# Tuning a nanobody against a Caulobacter protein

The target was a Halobacterial output domain-containing protein from an unclassified Caulobacter.

Target sequence: MTIKTIVARAELETPPLTAGNLLRRLAGRPLKTRPTLHEAEAVVRHNAGPEPRLTLSVEGFTVVVDTPAVDGCDCEVLDVNLKSSTPR

Starting nanobody (both chains numbered sequentially): QVQLQESGGGLVQAGGSLRLSCAASGNTFRIINSGWYRQAPGKEREFVASISRGGNTYYADSVKGRFTISRDNAKNTVYLQMNSLKPEDTAVYYCAVFAYVGDSSRTLKRYWGQGTQVTVSS

Computed backbone of the complex, before any changes:
């Protein structure tokens, strides 16, 4: 059993939380997005199997952190922190 | 799905206190991290405070010593105690969580509340 800190970084088209996008969501229209750098840091208990890794994506207004416990990874996510910044 | 409901916002004079609450509800979810963010008019949303499943807390420098995050796991509720409020704390405060939802243990999603207005008058 090992406690590990793993980090993933991705630049993703991310809809900002604006009045315009909220109205678009209510109307069922596509959201406007802008490139946004996301960095997720997770604390993981790795008991057995392949090394855990993080994959980042965006669903609606939310950042999704996929921690595929690849087949055979005995892993548990204990904490996650996310930083996001908009490039110029 | 996780639904977040904030409450406790309002108008307060500088130096005053408010306590925000964020109650999580929904089917089959487990929260890994809970936090508070804020967005002032004309500014981008900024991190305020978070609390991990293990109880570790994190604060933005601008609120350290004045704000305290805590939670009640039995109620799936996270709190933000705001003391010594300043006019620059005026913002819409949003609750956010990272949670597993449904039968999938592989995917954490961030869920946002609708926000609650905090206005601090001088």
């Amino acid at each position: 059993m090992t406690i590990k800190t793993i980090v993933a970084r991705a630049e993703l088209e991310t809809p900002p939380l604006t009045a315009g996008n909220l109205l678009r969501r209510l109307a069922g229209r596509p959201l406007k997005t802008r490139p946004t750098l996301h960095e997720a840091e997770a604390v993981v208990r790795h008991n057995a199997g392949p090394e855990p890794r993080l994959t980042l994506s965006v669903e609606g207004f939310t950042v999704v952190v996929d921690t595929p416990a690849v087949d055979g990874c005995d892993c548990e996510v204990l904490d996650v922190n996310l930083k996001s910044s908009t490039p110029r | 799905q996780v639904q977040l409901q904030e409450s406790g916002g309002g108008l307060v004079q500088a130096g005053g206190s408010l306590r925000l609450s964020c109650a999580a509800s929904g089917n089959t979810f487990r929260i890994i991290n809970s936090g508070w963010y804020r967005q002032a008019p004309g500014k981008e949303r900024e991190f305020v405070a978070s609390i991990s499943r293990g109880g570790n807390t994190y604060y933005a420098d601008s609120v350290k010593g004045r704000f305290t995050i805590s939670r009640d796991n039995a109620k799936n509720t996270v709190y933000l105690q705001m003391n010594s409020l300043k006019p620059e704390d005026t913002a819409v405060y949003y609750c956010a969580v990272f949670a597993y939802v449904g039968d999938s243990s592989r995917t954490l999603k961030r869920y946002w509340g609708q926000g609650t207005q905090v206005t601090v008058s001088s």

All structures and binding effects here came from computation, not experiment.

## Round 1: Tyr100→Asp

The binder's Tyr100, in CDR3, rested against target Val77. With aspartate there, engagement was predicted to suffer. No reliable pose emerged, perhaps because a small, charged group made a poor partner for valine.

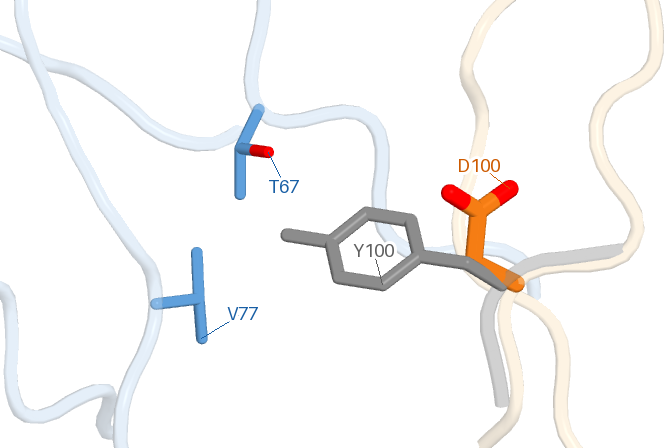
Tyr100→Asp overlaid on the earlier pose, with the old side chain gray, the new one orange, and target Thr67 and Val77 blue. Throughout, dashed lines are the polar contacts of just the one model drawn; a bond that most other predictions lack is treated as absent in the text.

## Round 2: Ser52→Val + Tyr58→Lys

In the binder's CDR2, Ser52 lay against target Asp79, while Tyr58 grazed target Asp79 and Asn81. The modelled complex was tighter with both mutations, and this became the baseline.

Val52 kept the Asp79 contact, and Lys58 formed a salt bridge to it. Binder Lys109 also reached target Thr62, and binder Arg110 hydrogen-bonded to target Leu82's backbone. The new charge pair plausibly helped, but neither mutation was tested alone.

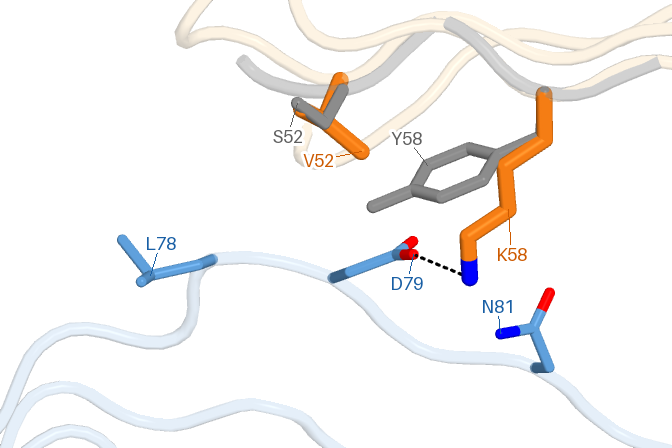
Ser52→Val + Tyr58→Lys near target Leu78, Asp79 and Asn81, with the old binder overlaid on the new pose.

## Round 3: Ile32→Asn

Binder Ile32, in CDR1, leaned on target Asp79. Putting asparagine into the baseline loosened its predicted grip and left the pose uncertain. The smaller, polar side chain probably could not replace isoleucine's packing.

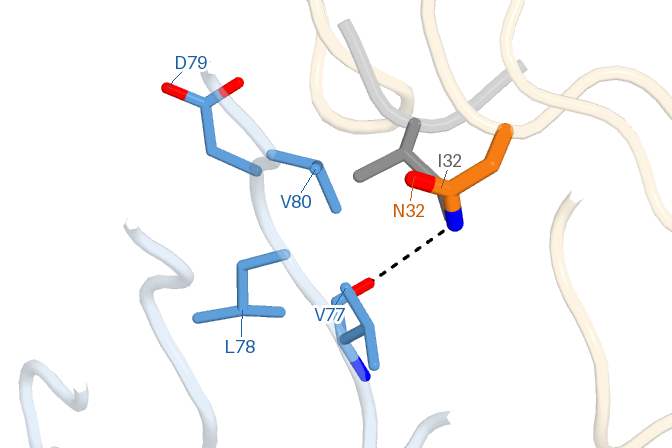
Ile32→Asn beside target Val77, Leu78, Asp79 and Val80.

## Round 4: Asn33→Glu + Arg106→Lys

In the binder's CDR1, Asn33 hydrogen-bonded to target Asp79 and the Val80 backbone. In CDR3, Arg106 paired backbones with target Thr67 and touched Ala69. Together, the mutations greatly weakened the computed interaction.

No dependable pose remained. Glutamate may have repelled Asp79, though its effect could not be separated from lysine's.

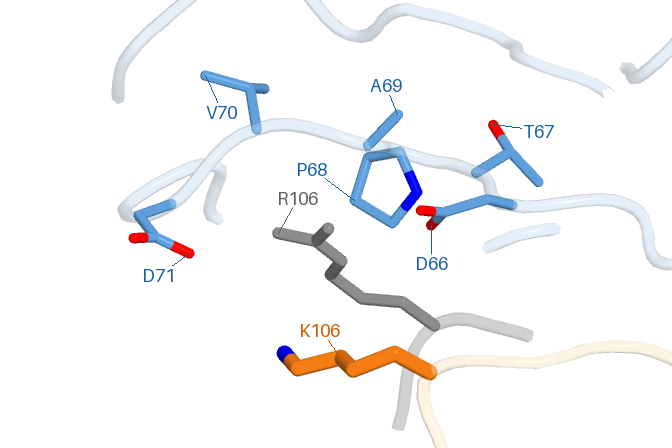
Arg106→Lys overlaid on the earlier pose, along target Asp66 through Asp71.

## Round 5: Asn33→His

This time binder Asn33, the partner of target Asp79 and Val80, changed alone. In the predictions, histidine appeared to compromise binding severely, with no convincing pose. Histidine can hydrogen-bond too, but its ring probably could not match the geometry of asparagine's compact amide.

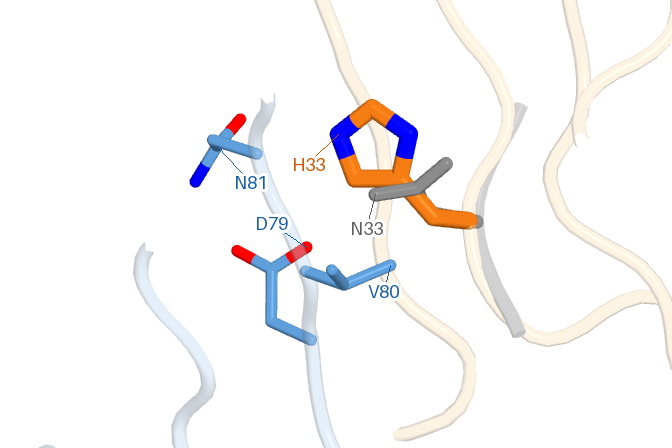
Asn33→His overlaid on the earlier pose, near target Asp79, Val80 and Asn81.

## Round 6: Leu108→Lys

Binder Leu108, in CDR3, paired backbones with target Val65 and nestled against target Thr67 and Val80. For the lysine variant, expected binding was far weaker than the baseline's. Its pose was unresolved, and the likely cost was burying a charge among largely nonpolar neighbours.

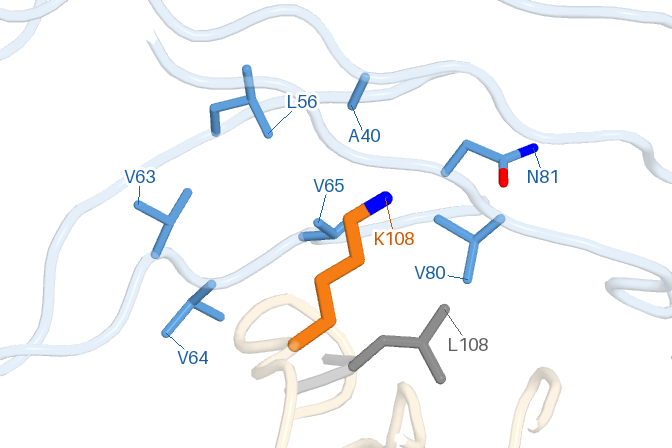
Leu108→Lys overlaid on the earlier pose, among target residues including Val63, Val65 and Val80.

## Round 7: Val52→Lys

The binder's Val52 had touched target Asp79 since round 2. With lysine there, engagement was predicted to fall sharply, and no trustworthy pose emerged. A nearby acid did not guarantee a salt bridge: a spot that accommodated serine and valine may have lacked room for lysine.

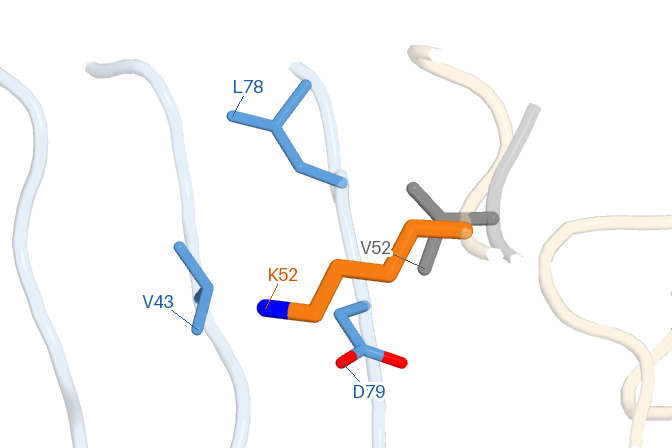
Val52→Lys overlaid on the earlier pose, near target Val43, Leu78 and Asp79.

## Round 8: Arg110→Glu

Binder Arg110, in CDR3, lay against target Leu82 and hydrogen-bonded to its backbone. The modelled complex with glutamate was much looser than the baseline's and had no clear pose. Arginine can donate a hydrogen bond to a backbone carbonyl and glutamate cannot, which may explain the loss.

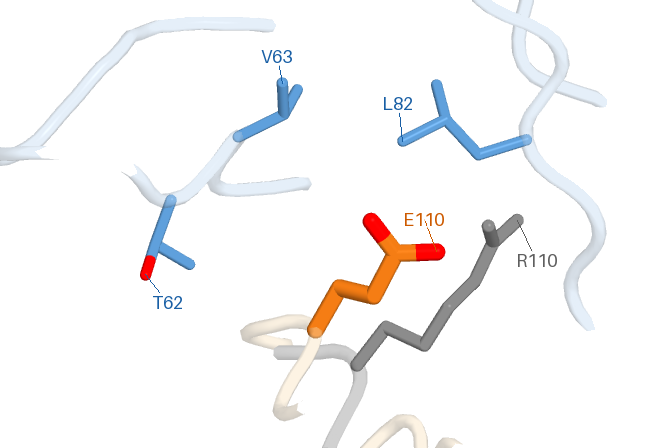
Arg110→Glu beside target Thr62, Val63 and Leu82.

## Round 9: Asn33→Tyr + Thr107→Val

Binder Asn33 linked target Asp79 and Val80, while CDR3's Thr107 sat against target Val64 and Asp66. Grafting both mutations onto the baseline greatly loosened its predicted grip.

The variant could not be placed reliably. Given histidine's result, the bulky tyrosine was the likelier cause, although valine could have contributed.

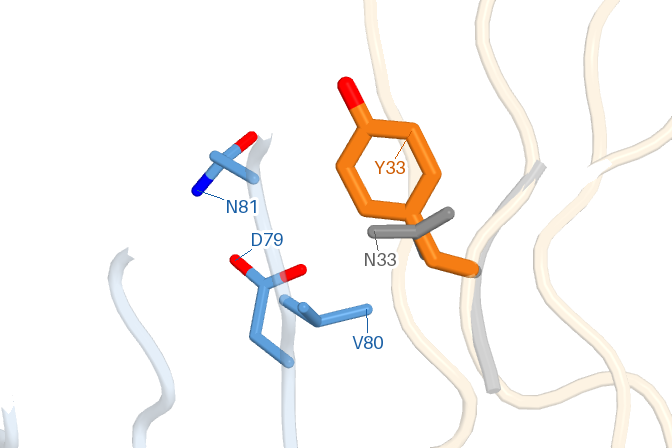
Asn33→Tyr overlaid on the earlier pose, near target Asp79, Val80 and Asn81.

## Round 10: Leu108→Asp

Binder Leu108 contacted target Thr67 and Val80 alongside its backbone bond to Val65. Aspartate drastically weakened the computed interaction, leaving no credible pose. With both charges now disfavored, this position seemed to need a hydrophobic side chain.

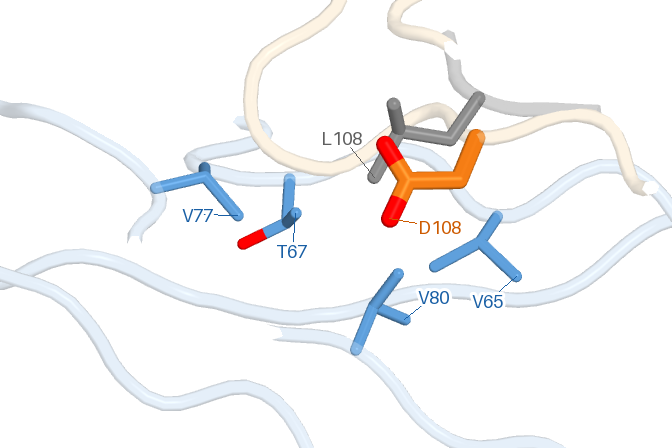
Leu108→Asp overlaid on the earlier pose, near target Val65, Thr67, Val77 and Val80.

## Round 11: Asn33→Arg

Here a positive residue replaced binder Asn33, which bonded to target Asp79 and Val80. According to the predictions, arginine badly compromised binding, and its pose was undetermined. Fit apparently mattered more than complementing Asp79's charge.

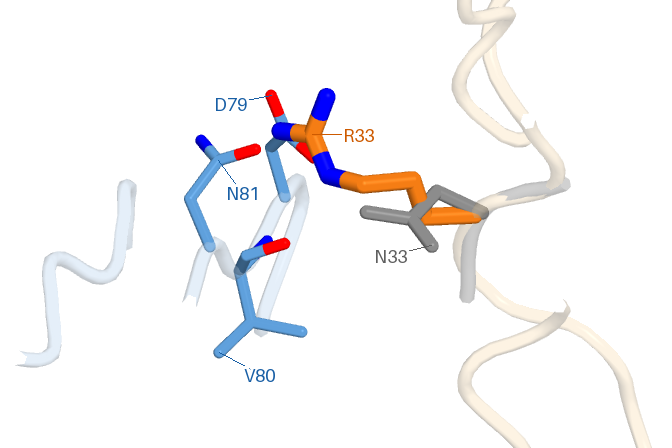
Asn33→Arg overlaid on the earlier pose, near target Asp79, Val80 and Asn81.

## Round 12: Tyr100→Thr

In the baseline, binder Tyr100 only brushed target Thr67 and Val77. For the threonine variant, binding was expected to be weaker. Threonine made no lasting target contact, so, like aspartate, it may have been too short to stand in for the ring.

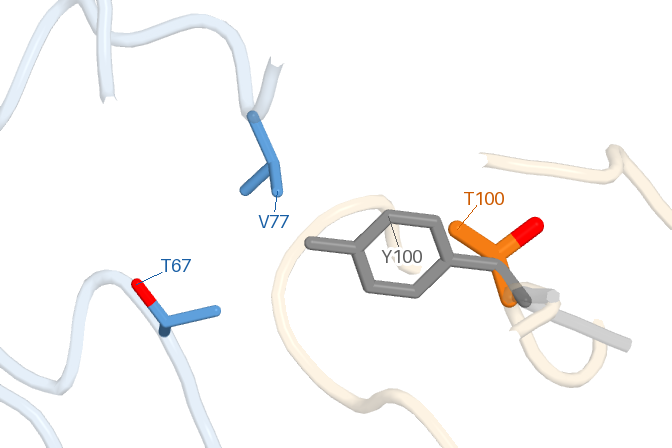
Tyr100→Thr near target Thr67 and Val77.

## Round 13: Phe29→Ser

Binder Phe29, in CDR1, had no consistent contact with the target. With serine there, engagement was predicted to improve greatly, and the mutation joined the baseline.

Ser29 made no consistent contact either, so the contacts did not explain the gain. An effect on the shape of CDR1 was one possibility.

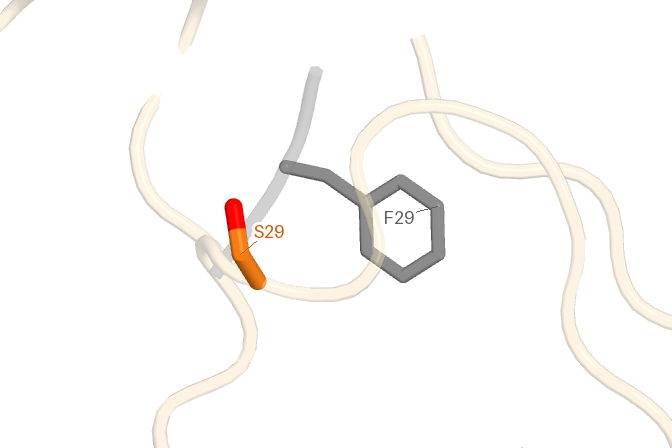
Phe29→Ser, with the old binder overlaid on the new pose and no target residue close enough to draw.

## Round 14: Ile32→Gly

Binder Ile32 still rested on target Asp79. The modelled complex with glycine was far looser than the new baseline's and lacked a reliable pose. As with asparagine, lost packing was the likely reason, and glycine may also have made the loop floppier.

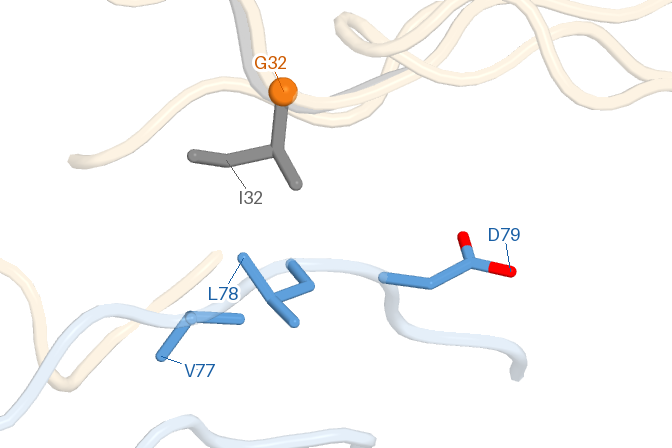
Ile32→Gly overlaid on the earlier pose, near target Val77, Leu78 and Asp79.

## Round 15: Asn33→Phe + Thr107→Ile

Binder Asn33 retained its bonds to target Asp79 and Val80, and binder Thr107 now hydrogen-bonded to target Asp66. Adding both mutations to the baseline sharply loosened its predicted grip.

Packing replaced those hydrogen bonds, with Phe33 against Val80 and Ile107 against Asp66. Binder Arg106 gained a salt bridge to Asp66. Losing Asn33 probably dominated, though the pair did not isolate it.

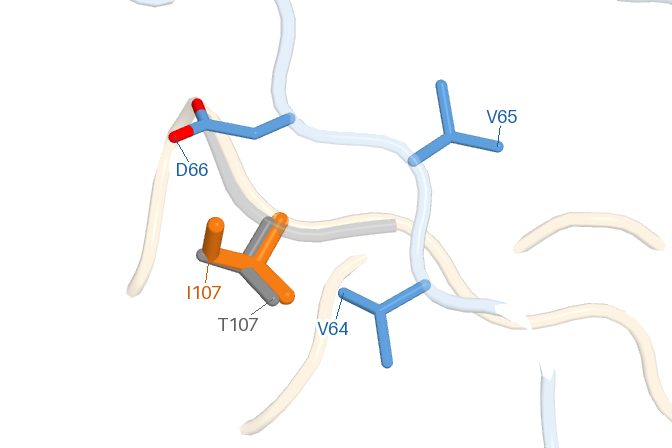
Thr107→Ile beside target Val64, Val65 and Asp66.

## Round 16: Thr107→Leu

Binder Thr107, hydrogen-bonded to target Asp66, now changed alone. Leucine strengthened the computed interaction and was kept.

Leu107 settled against target Val64 and Asp66, and binder Arg106 gained packing and a salt bridge with Asp66. Those gains apparently outweighed losing the hydrogen bond and binder Leu108's contact with target Val80. The result also hinted that position 33 drove the losses in rounds 9 and 15, although valine and isoleucine were never tried alone at 107.

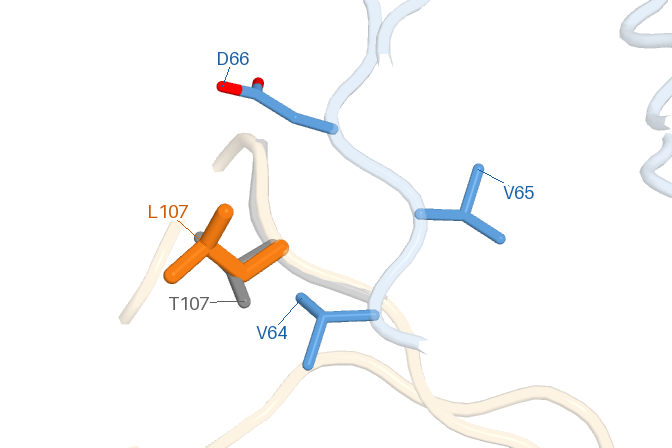
Thr107→Leu beside target Val64, Val65 and Asp66.

## What this target wants from a binder

The best design carried Phe29→Ser + Ser52→Val + Tyr58→Lys + Thr107→Leu. Its predicted binding was far better than the starting nanobody's, with a confidently modelled interface.

Final sequence: QVQLQESGGGLVQAGGSLRLSCAASGNTSRIINSGWYRQAPGKEREFVASIVRGGNTKYADSVKGRFTISRDNAKNTVYLQMNSLKPEDTAVYYCAVFAYVGDSSRLLKRYWGQGTQVTVSS

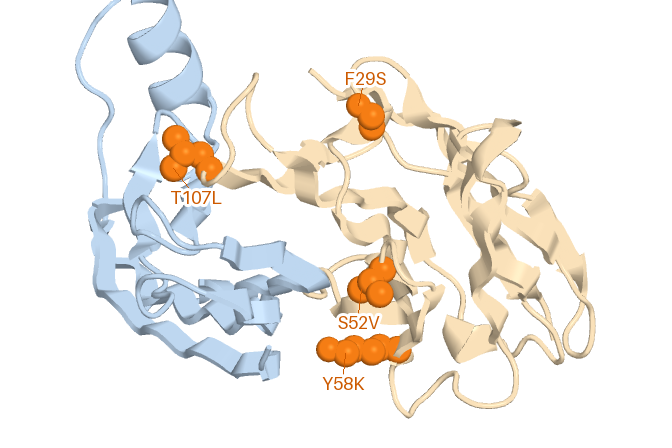
The final complex, with the target pale blue, the binder pale orange and the mutated side chains as orange spheres.

Along one target strand, the predictions favored backbone pairing of binder Arg106 and Leu108 with target Thr67 and Val65. They preferred leucine to threonine at binder position 107, and to either charge at 108. Positive side chains flanked these leucines: Arg106 met target Asp66 and Asp71, Lys109 met target Glu59, and Arg110 reached target Leu82's backbone.

Around target Asp79 and Val80, they favored a binder with hydrophobic bulk at 32, asparagine's small amide at 33, and compact Val52 together with Lys58. Binder Phe98, never varied, covered target Val80 through Leu82. Tyrosine at binder position 100 and serine at 29 were also preferred, despite little or no direct contact.

The changes the predictions argued against were replacing the binder's Asn33, shrinking Ile32 or Tyr100, charging position 108, putting lysine at 52 and making 110 acidic.